The target is a NIPSNAP domain-containing protein from Sulfobacillus thermosulfidooxidans, possibly just one domain of it, and the binder is an 85-residue miniprotein.

Target sequence: MAYIWVRSAVMRPERVLDAMTWAKQVTAYVNTLSEHQMSALYPFTGNQRQILWTCRHESLESLEQWIVRVRDDAGYIRMVETAQPGTFIMEMDDNILRILD

Starting binder sequence: MSPRRDLLNASVEAPVGAGSLKATARLVEEDGEHWLDITLRYRTARGRETEREERVPAPAKASLKYVVAVAEEKARAALEELRAQ

In silico complex, binder last:
């Protein structure tokens, strides 16, 4: 059974360029940490202040291992501390979707 | 000072009539202790929201599967309560 991890967030309107830059930078870095590839998405239609990240996993165990690896990565921690993304991104929410197949 | 550390989280969302219910479980570490912080959010069809929170103890090694299962159970229990209304 397959799952998609989805993180959504709202960009502060005055900081949209910073938020998009962060989304691209953090995604590129996280994708160096494992074979699982995260995508950063900006809605073509709908909420124009939203950013989404998605990542597909074959199991909850794989997803958990990936979350832990990213969360505990020293480079990731330093990126977050340096960028202070809370100053340009808010309303962060994570969901796990089960793929119907 | 021992700031809160968010370790894992999961959400389950289900329709309730024309509205929705979302249960979120967050595994957190605070002062060397592990908790599940649970938020239940009910949104009506008109967009009105109500929210309840609770905290329960969690195993230090709670898996994502465990966190998901707690969110699912809290969502099911909340749906049962709403159906009685």
């Amino acid at each position: 059974m397959a799952y998609i991890w989805v993180r959504s967030a709202v960009m502060r309107p005055e900081r949209v360029l910073d938020a998009m830059t962060w989304a691209k930078q953090v995604t590129a870095y996280v994708n160096t940490l494992s074979e699982h590839q995260m995508s950063a998405l900006y809605p073509f239609t709908g909420n124009q202040r939203q950013i989404l990240w998605t990542c597909r996993h074959e199991s909850l165990e794989s997803l958990e291992q990936w979350i832990v690896r990213v969360r505990d990565d020293a480079g990731y921690i330093r990126m977050v501390e340096t960028a202070q993304p809370g100053t340009f991104i808010m309303e962060m929410d994570d969901n796990i979707l089960r793929i119907l197949d | 000072m021992s700031p809160r550390r968010d370790l894992l989280n999961a959400s389950v969302e289900a329709p309730v009539g024309a509205g929705s219910l979302k249960a979120t479980a967050r595994l957190v570490e605070e002062d060397g202790e592990h908790w599940l912080d649970i938020t239940l959010r009910y949104r009506t069809a008109r967009g009105r929201e109500t929210e309840r929170e609770e905290r329960v103890p969690a195993p230090a090694k709670a898996s994502l599967k465990y966190v998901v299962a707690v969110a699912e159970e809290k969502a099911r229990a909340a749906l049962e309560e709403l159906r009685a209304q």

The target's site has a helical part (L60, L63, E64, I67, V68, R71 and D72) and a strand part running from E91 to I96. Both mix hydrophobic and charged side chains. Nothing here was measured in the laboratory: all structures and effects on binding are computational predictions.

Each round makes one or more swaps in the template, the best design so far, and is compared with it. The starting binder, which has no reliably modelled position on the target, is the first template.

Round 1 makes K22→R in the binder's second strand, and the swap is predicted to be tolerated, with no real change. The positive charge is preserved, but neither version settles on the target. The template keeps lysine.

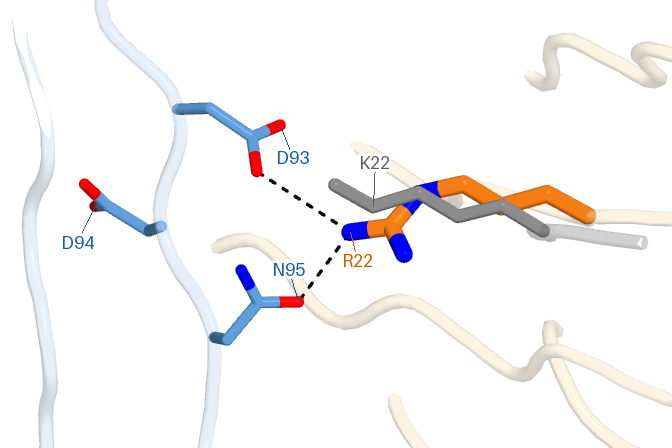
K22→R near target D93, D94 and N95, with the old side chain gray, the new one orange and target residues blue. Here and below, any dashes link polar atoms that lie close in one sampled model; the description keeps to bonds found in a majority of the models.

In round 2, K22→E, computed binding goes down. Since arginine is tolerated, the charge reversal may be responsible, although the placement is too uncertain to show a repulsion.

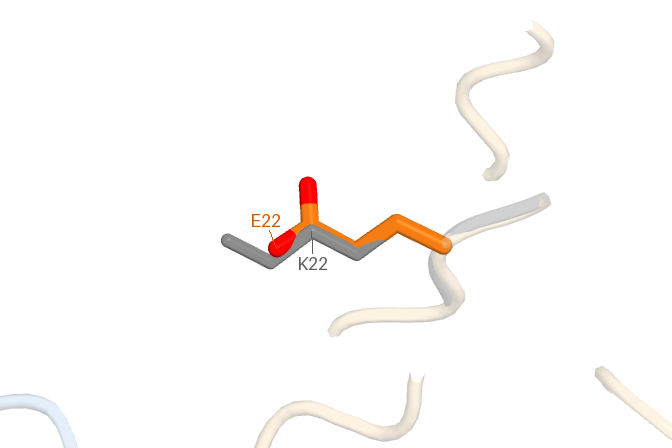
K22→E, with the old binder laid onto the new pose and no target residue close enough to draw.

Round 3 combines R5→Q/L64→Q and is predicted to be damaging. The binder loses a charge from its first strand and a hydrophobic side chain from its first helix. With no trustworthy complex, neither loss can be singled out.

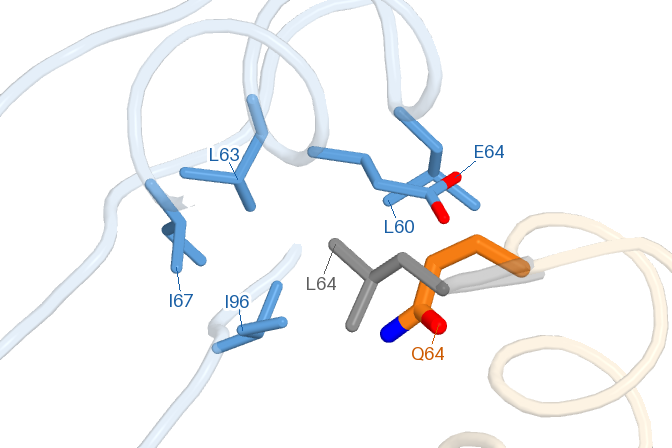
L64→Q beside target L60, L63, E64, I67 and I96.

With L8→V/L64→T in round 4, computed binding falls. Both leucines, in the first strand and first helix, give way to shorter, β-branched residues. The binder remains unplaced, so the cause is unclear.

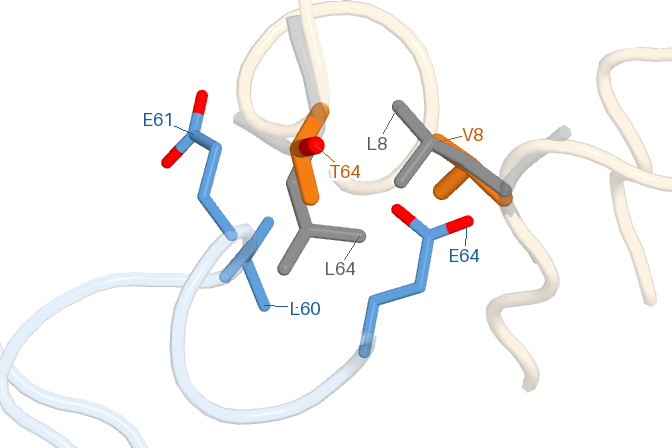
L8→V/L64→T with target L60, E61 and E64, the old binder laid onto the new pose.

Round 5 tries S11→D in the first strand, a swap predicted to be damaging. A carboxylate could be unwelcome near the target's acidic strand, but there are no dependable contacts to confirm this.

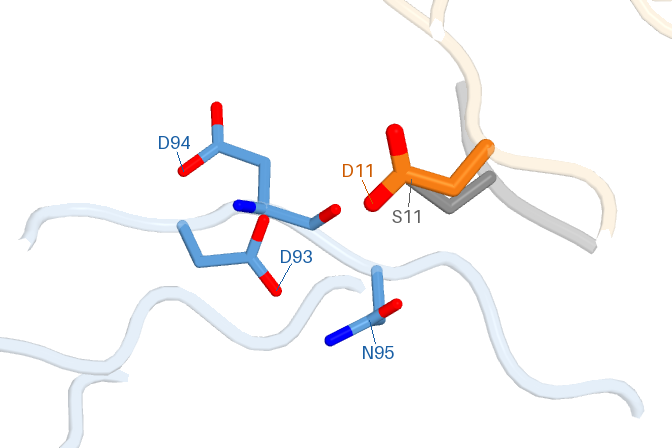
S11→D beside target D93, D94 and N95.

Round 6 introduces K65→R/V68→Y, and computed binding goes down. The binder's first helix keeps its charge and gains an aromatic ring, yet finds no definite position. The result goes unexplained.

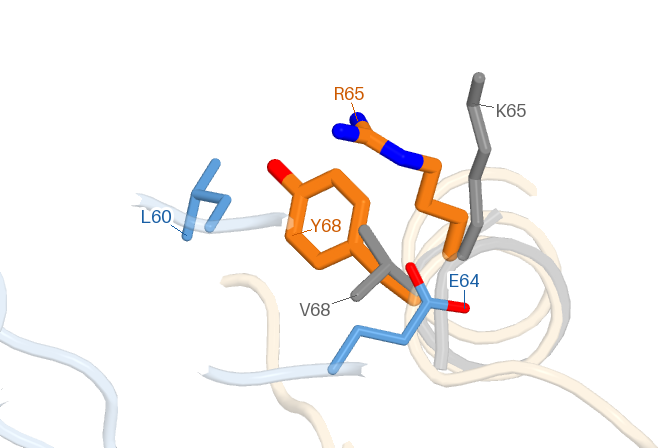
K65→R/V68→Y with target L60 and E64, the old binder laid onto the new pose.

L64→F, in round 7, is predicted to be damaging. This helix position stays hydrophobic, which suggests that size or shape matters too, though the complex remains unresolved. The starting binder is still the template.

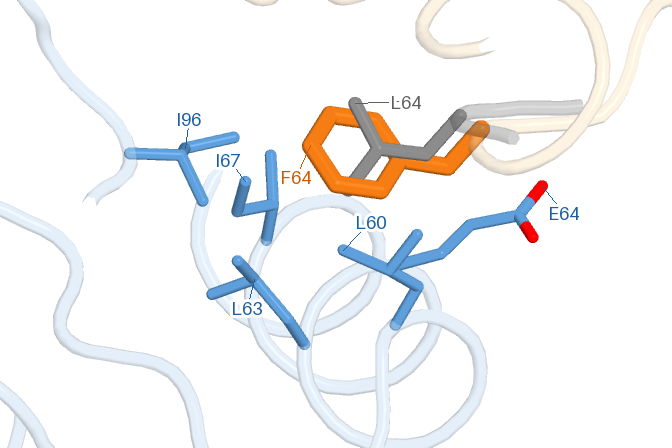
L64→F beside target L60, L63, E64, I67 and I96.

Round 8 makes L8→F in the first strand, and computed binding goes up. The binder now takes a defined position, with F8 lying against target E64, I67, V68 and R71. A broad ring can cover both the hydrophobic residues and the aliphatic stems of their charged neighbors, plausibly anchoring the binder where leucine could not. F8 enters the template.

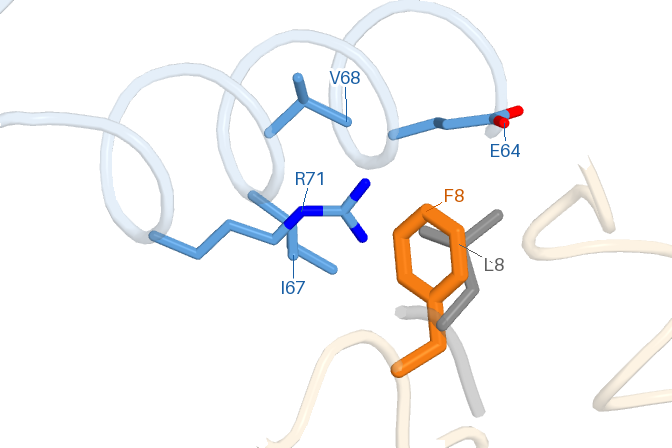
L8→F beside target E64, I67, V68 and R71.

In round 9, S11→T is predicted to be strongly advantageous. Serine already shares a main-chain hydrogen bond with target D94. Threonine keeps it, adds a side-chain hydrogen bond to the D94 backbone, rests against D93 and bonds through its own backbone to N95. Threonine favors β-strands, and its extra methyl group may hold the hydroxyl in a useful orientation. T11 is carried forward.

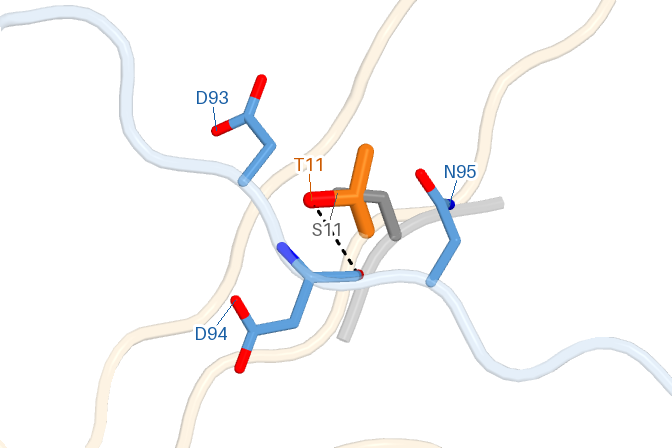
S11→T beside target D93, D94 and N95.

Round 10 tests D6→M in the first strand, and computed binding hardly moves. Aspartate only grazes target R71, whereas methionine lies against target M92. The new hydrophobic contact brings no net benefit, and the template keeps D6.

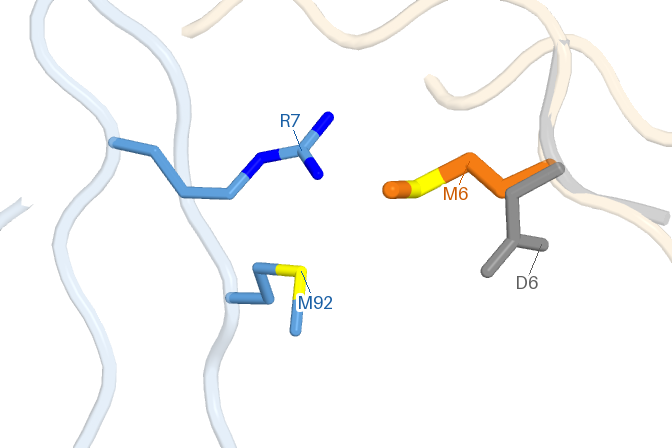
D6→M beside target R7 and M92.

R5→Y, in round 11, is predicted to be severely damaging. The binder's R5 forms a salt bridge with target D72 and a hydrogen bond to the backbone of R71. Tyrosine has no charge to offer D72, and the binder as a whole loses its defined position.

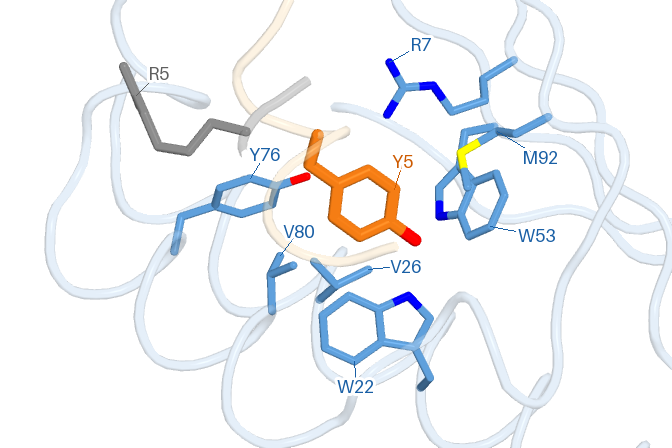
R5→Y laid onto the earlier design's pose, with target residues including W22, W53, Y76 and M92.

Round 12 returns to L64→F on the present template, and computed binding drops sharply. The binder's leucine nestles against target L63, E64 and I96, and its backbone hydrogen-bonds to E64. With phenylalanine, no reliable complex is found. As in round 7, the rigid ring may be too bulky for the space.

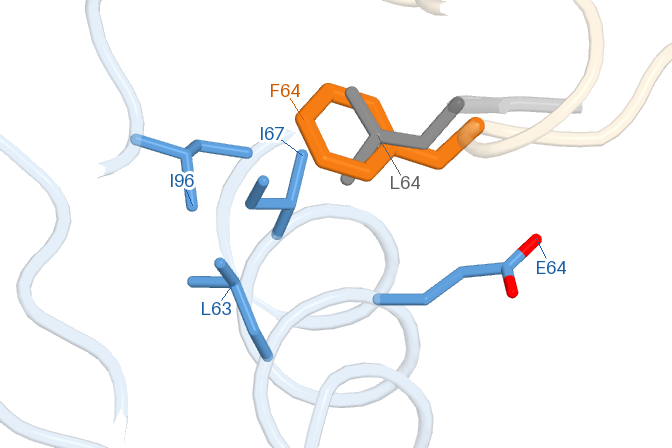
L64→F beside target L63, E64, I67 and I96.

Round 13 makes A10→I in the first strand, which is predicted to be highly damaging. Alanine only brushes target D94. Isoleucine reaches I96, and binder T11 gains a hydrogen bond to D93, but T11 also loses its side-chain bond to the D94 backbone. Binder F8 parts from target V68, and binder N9 no longer rests on D93. The larger residue probably pushes the strand out of position, so one new hydrophobic contact comes at its neighbors' expense.

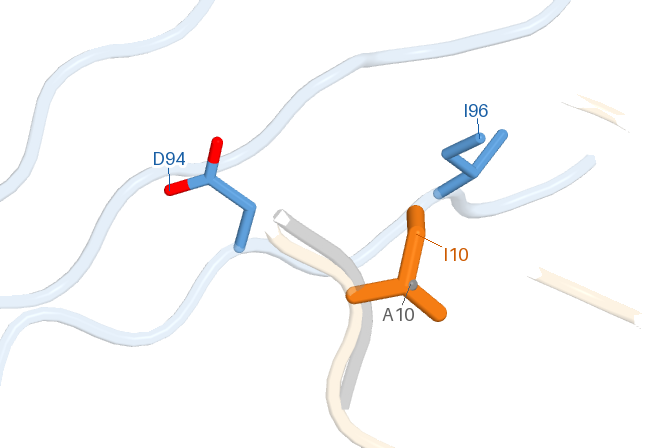
A10→I beside target D94 and I96.

With R5→M in round 14, computed binding goes far down. The links to target R71 and D72 disappear along with any dependable placement. Methionine is long and flexible like arginine, so this and the tyrosine result together point to the charged, hydrogen-bonding tip as the part that matters.

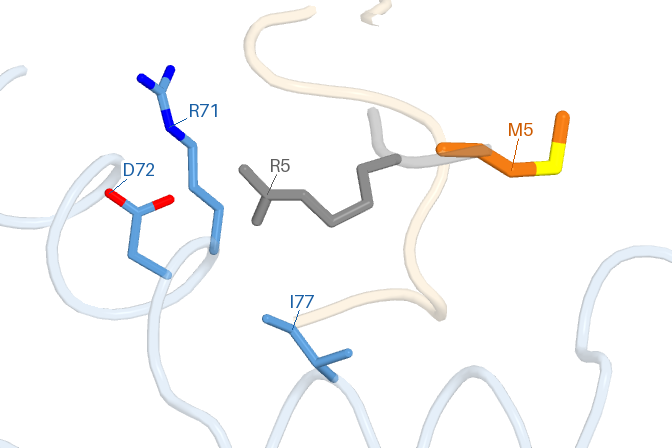
R5→M laid onto the earlier design's pose, with target R71, D72 and I77.

Round 15 pairs V12→A/S63→R and is predicted to be advantageous. Binder position 12, in the first strand, has no lasting contact with the target in either form. In the loop, S63 scarcely reaches target E64, whereas arginine lies along it and forms a salt bridge. Binder T24 also comes to rest on target D93. The salt bridge is a plausible contributor, but neither swap is tested alone. Both enter the template.

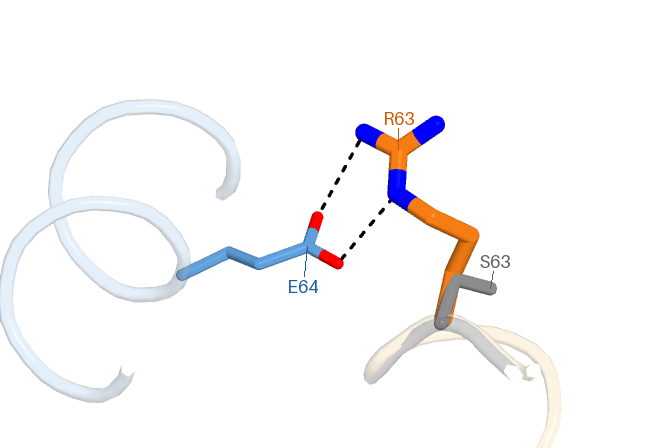
S63→R beside target E64.

In round 16, L7→F/F8→Y, computed binding falls steeply. Binder L7 lies against target R71 and hydrogen-bonds to it through the backbone, while F7 makes only glancing contact. Y8 gains a hydrogen bond to E64 and still meets E64 and I67, but gives up V68 and R71. Elsewhere, binder K65 settles against target L60, and binder N9 loses its bond to the M92 backbone. The first strand seems to loosen its hold around R71, though either swap could be responsible.

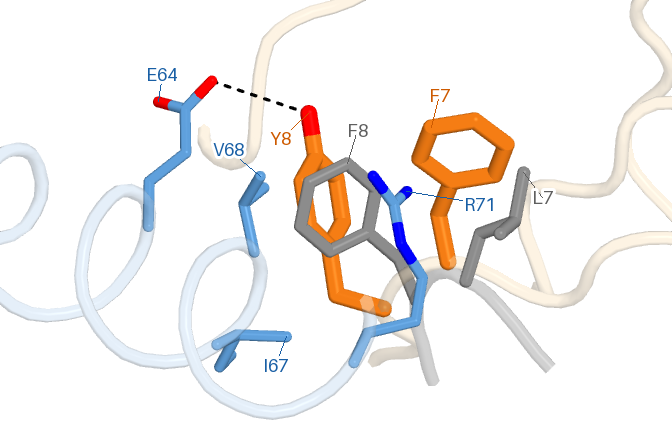
L7→F/F8→Y beside target E64, I67, V68 and R71.

K61→G, in round 17, is predicted to be tolerated and essentially neutral. Neither residue at this binder loop position consistently touches the target, so there is little to lose or gain. The template keeps K61.

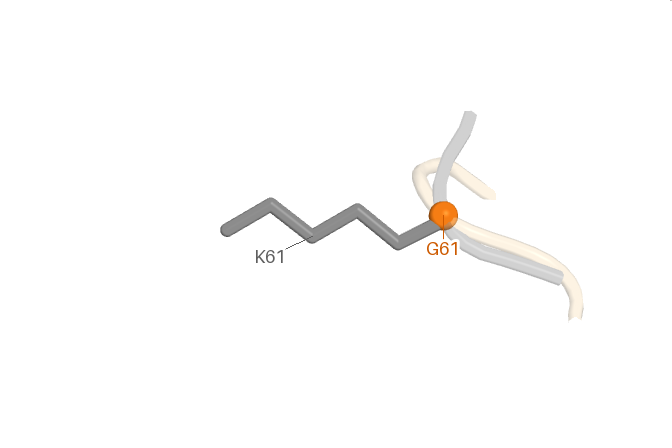
K61→G, with no target residue close enough to draw.

Round 18 makes K65→M in the first helix, leaving computed binding about level. Lysine skims target L60, methionine makes fuller contact with it, and binder L64 additionally meets I67. As in round 10, extra hydrophobic contact yields no clear gain, and the swap is not kept.

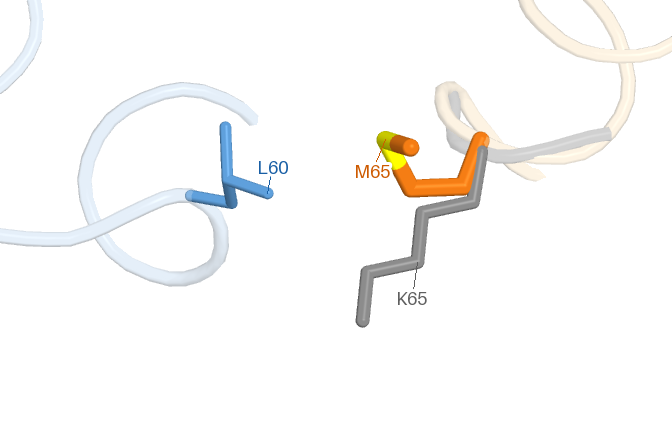
K65→M beside target L60.

In round 19, L40→I is predicted to be tolerated, with little effect either way. One aliphatic residue replaces another in the binder's third strand, and neither maintains contact with the target. The template is unchanged.

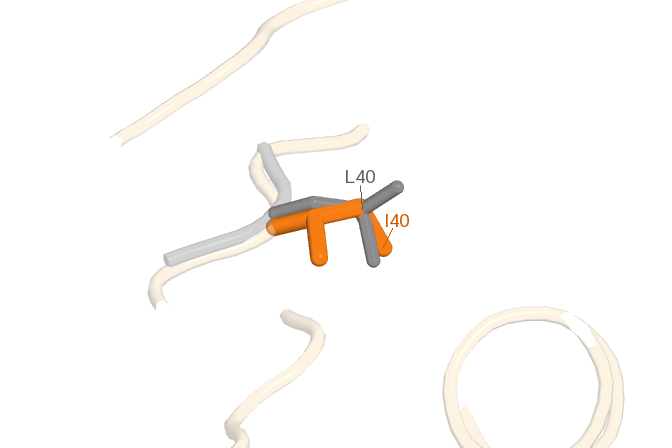
L40→I, with no target residue close enough to draw.

The best design overall is the template from round 15, carrying L8→F/S11→T/V12→A/S63→R. Its predicted binding is far better than that of the starting binder, and its interface is modelled with confidence.

Final binder sequence: MSPRRDLFNATAEAPVGAGSLKATARLVEEDGEHWLDITLRYRTARGRETEREERVPAPAKARLKYVVAVAEEKARAALEELRAQ

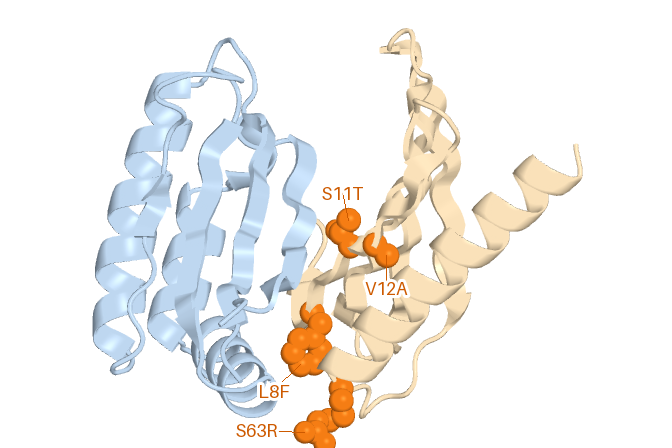
The whole final complex, with the target pale blue, the binder pale orange and side chains that differ from the start as orange spheres.

Against this target, the predictions favor a binder strand that engages both parts of the site. On the helical side, binder position 5 calls for arginine to pair with target D72 and bond to the R71 backbone, despite the like charge of R71 nearby. Leucine at 7 lies against R71, and phenylalanine at 8 covers the patch formed by E64, I67, V68 and R71. Toward the target's strand, binder N9 hydrogen-bonds to the backbone of M92 and D94, position 10 is best left small, and threonine at 11 bonds to the D94 backbone.

Around this strand, the models favor positive charges facing the target's acids. Binder K22, R26 and R41 form salt bridges with target D93, which also hydrogen-bonds to binder T24. R41 pairs with target E91 as well, and R63 with target E64, although these supporting residues are mostly untested individually. Binder position 64 prefers leucine for its fit against target L63, E64 and I96.

The predictions argue against uncharged replacements for binder R5, acidic residues at 11 or 22, isoleucine at 10, phenylalanine at 64 and the combination L7→F/F8→Y. Methionine at 6 or 65 adds contact without a predicted benefit. Added hydrophobic bulk is therefore no gain in itself, and it is best avoided wherever it would disturb the F8 patch or the strand's hydrogen bonds.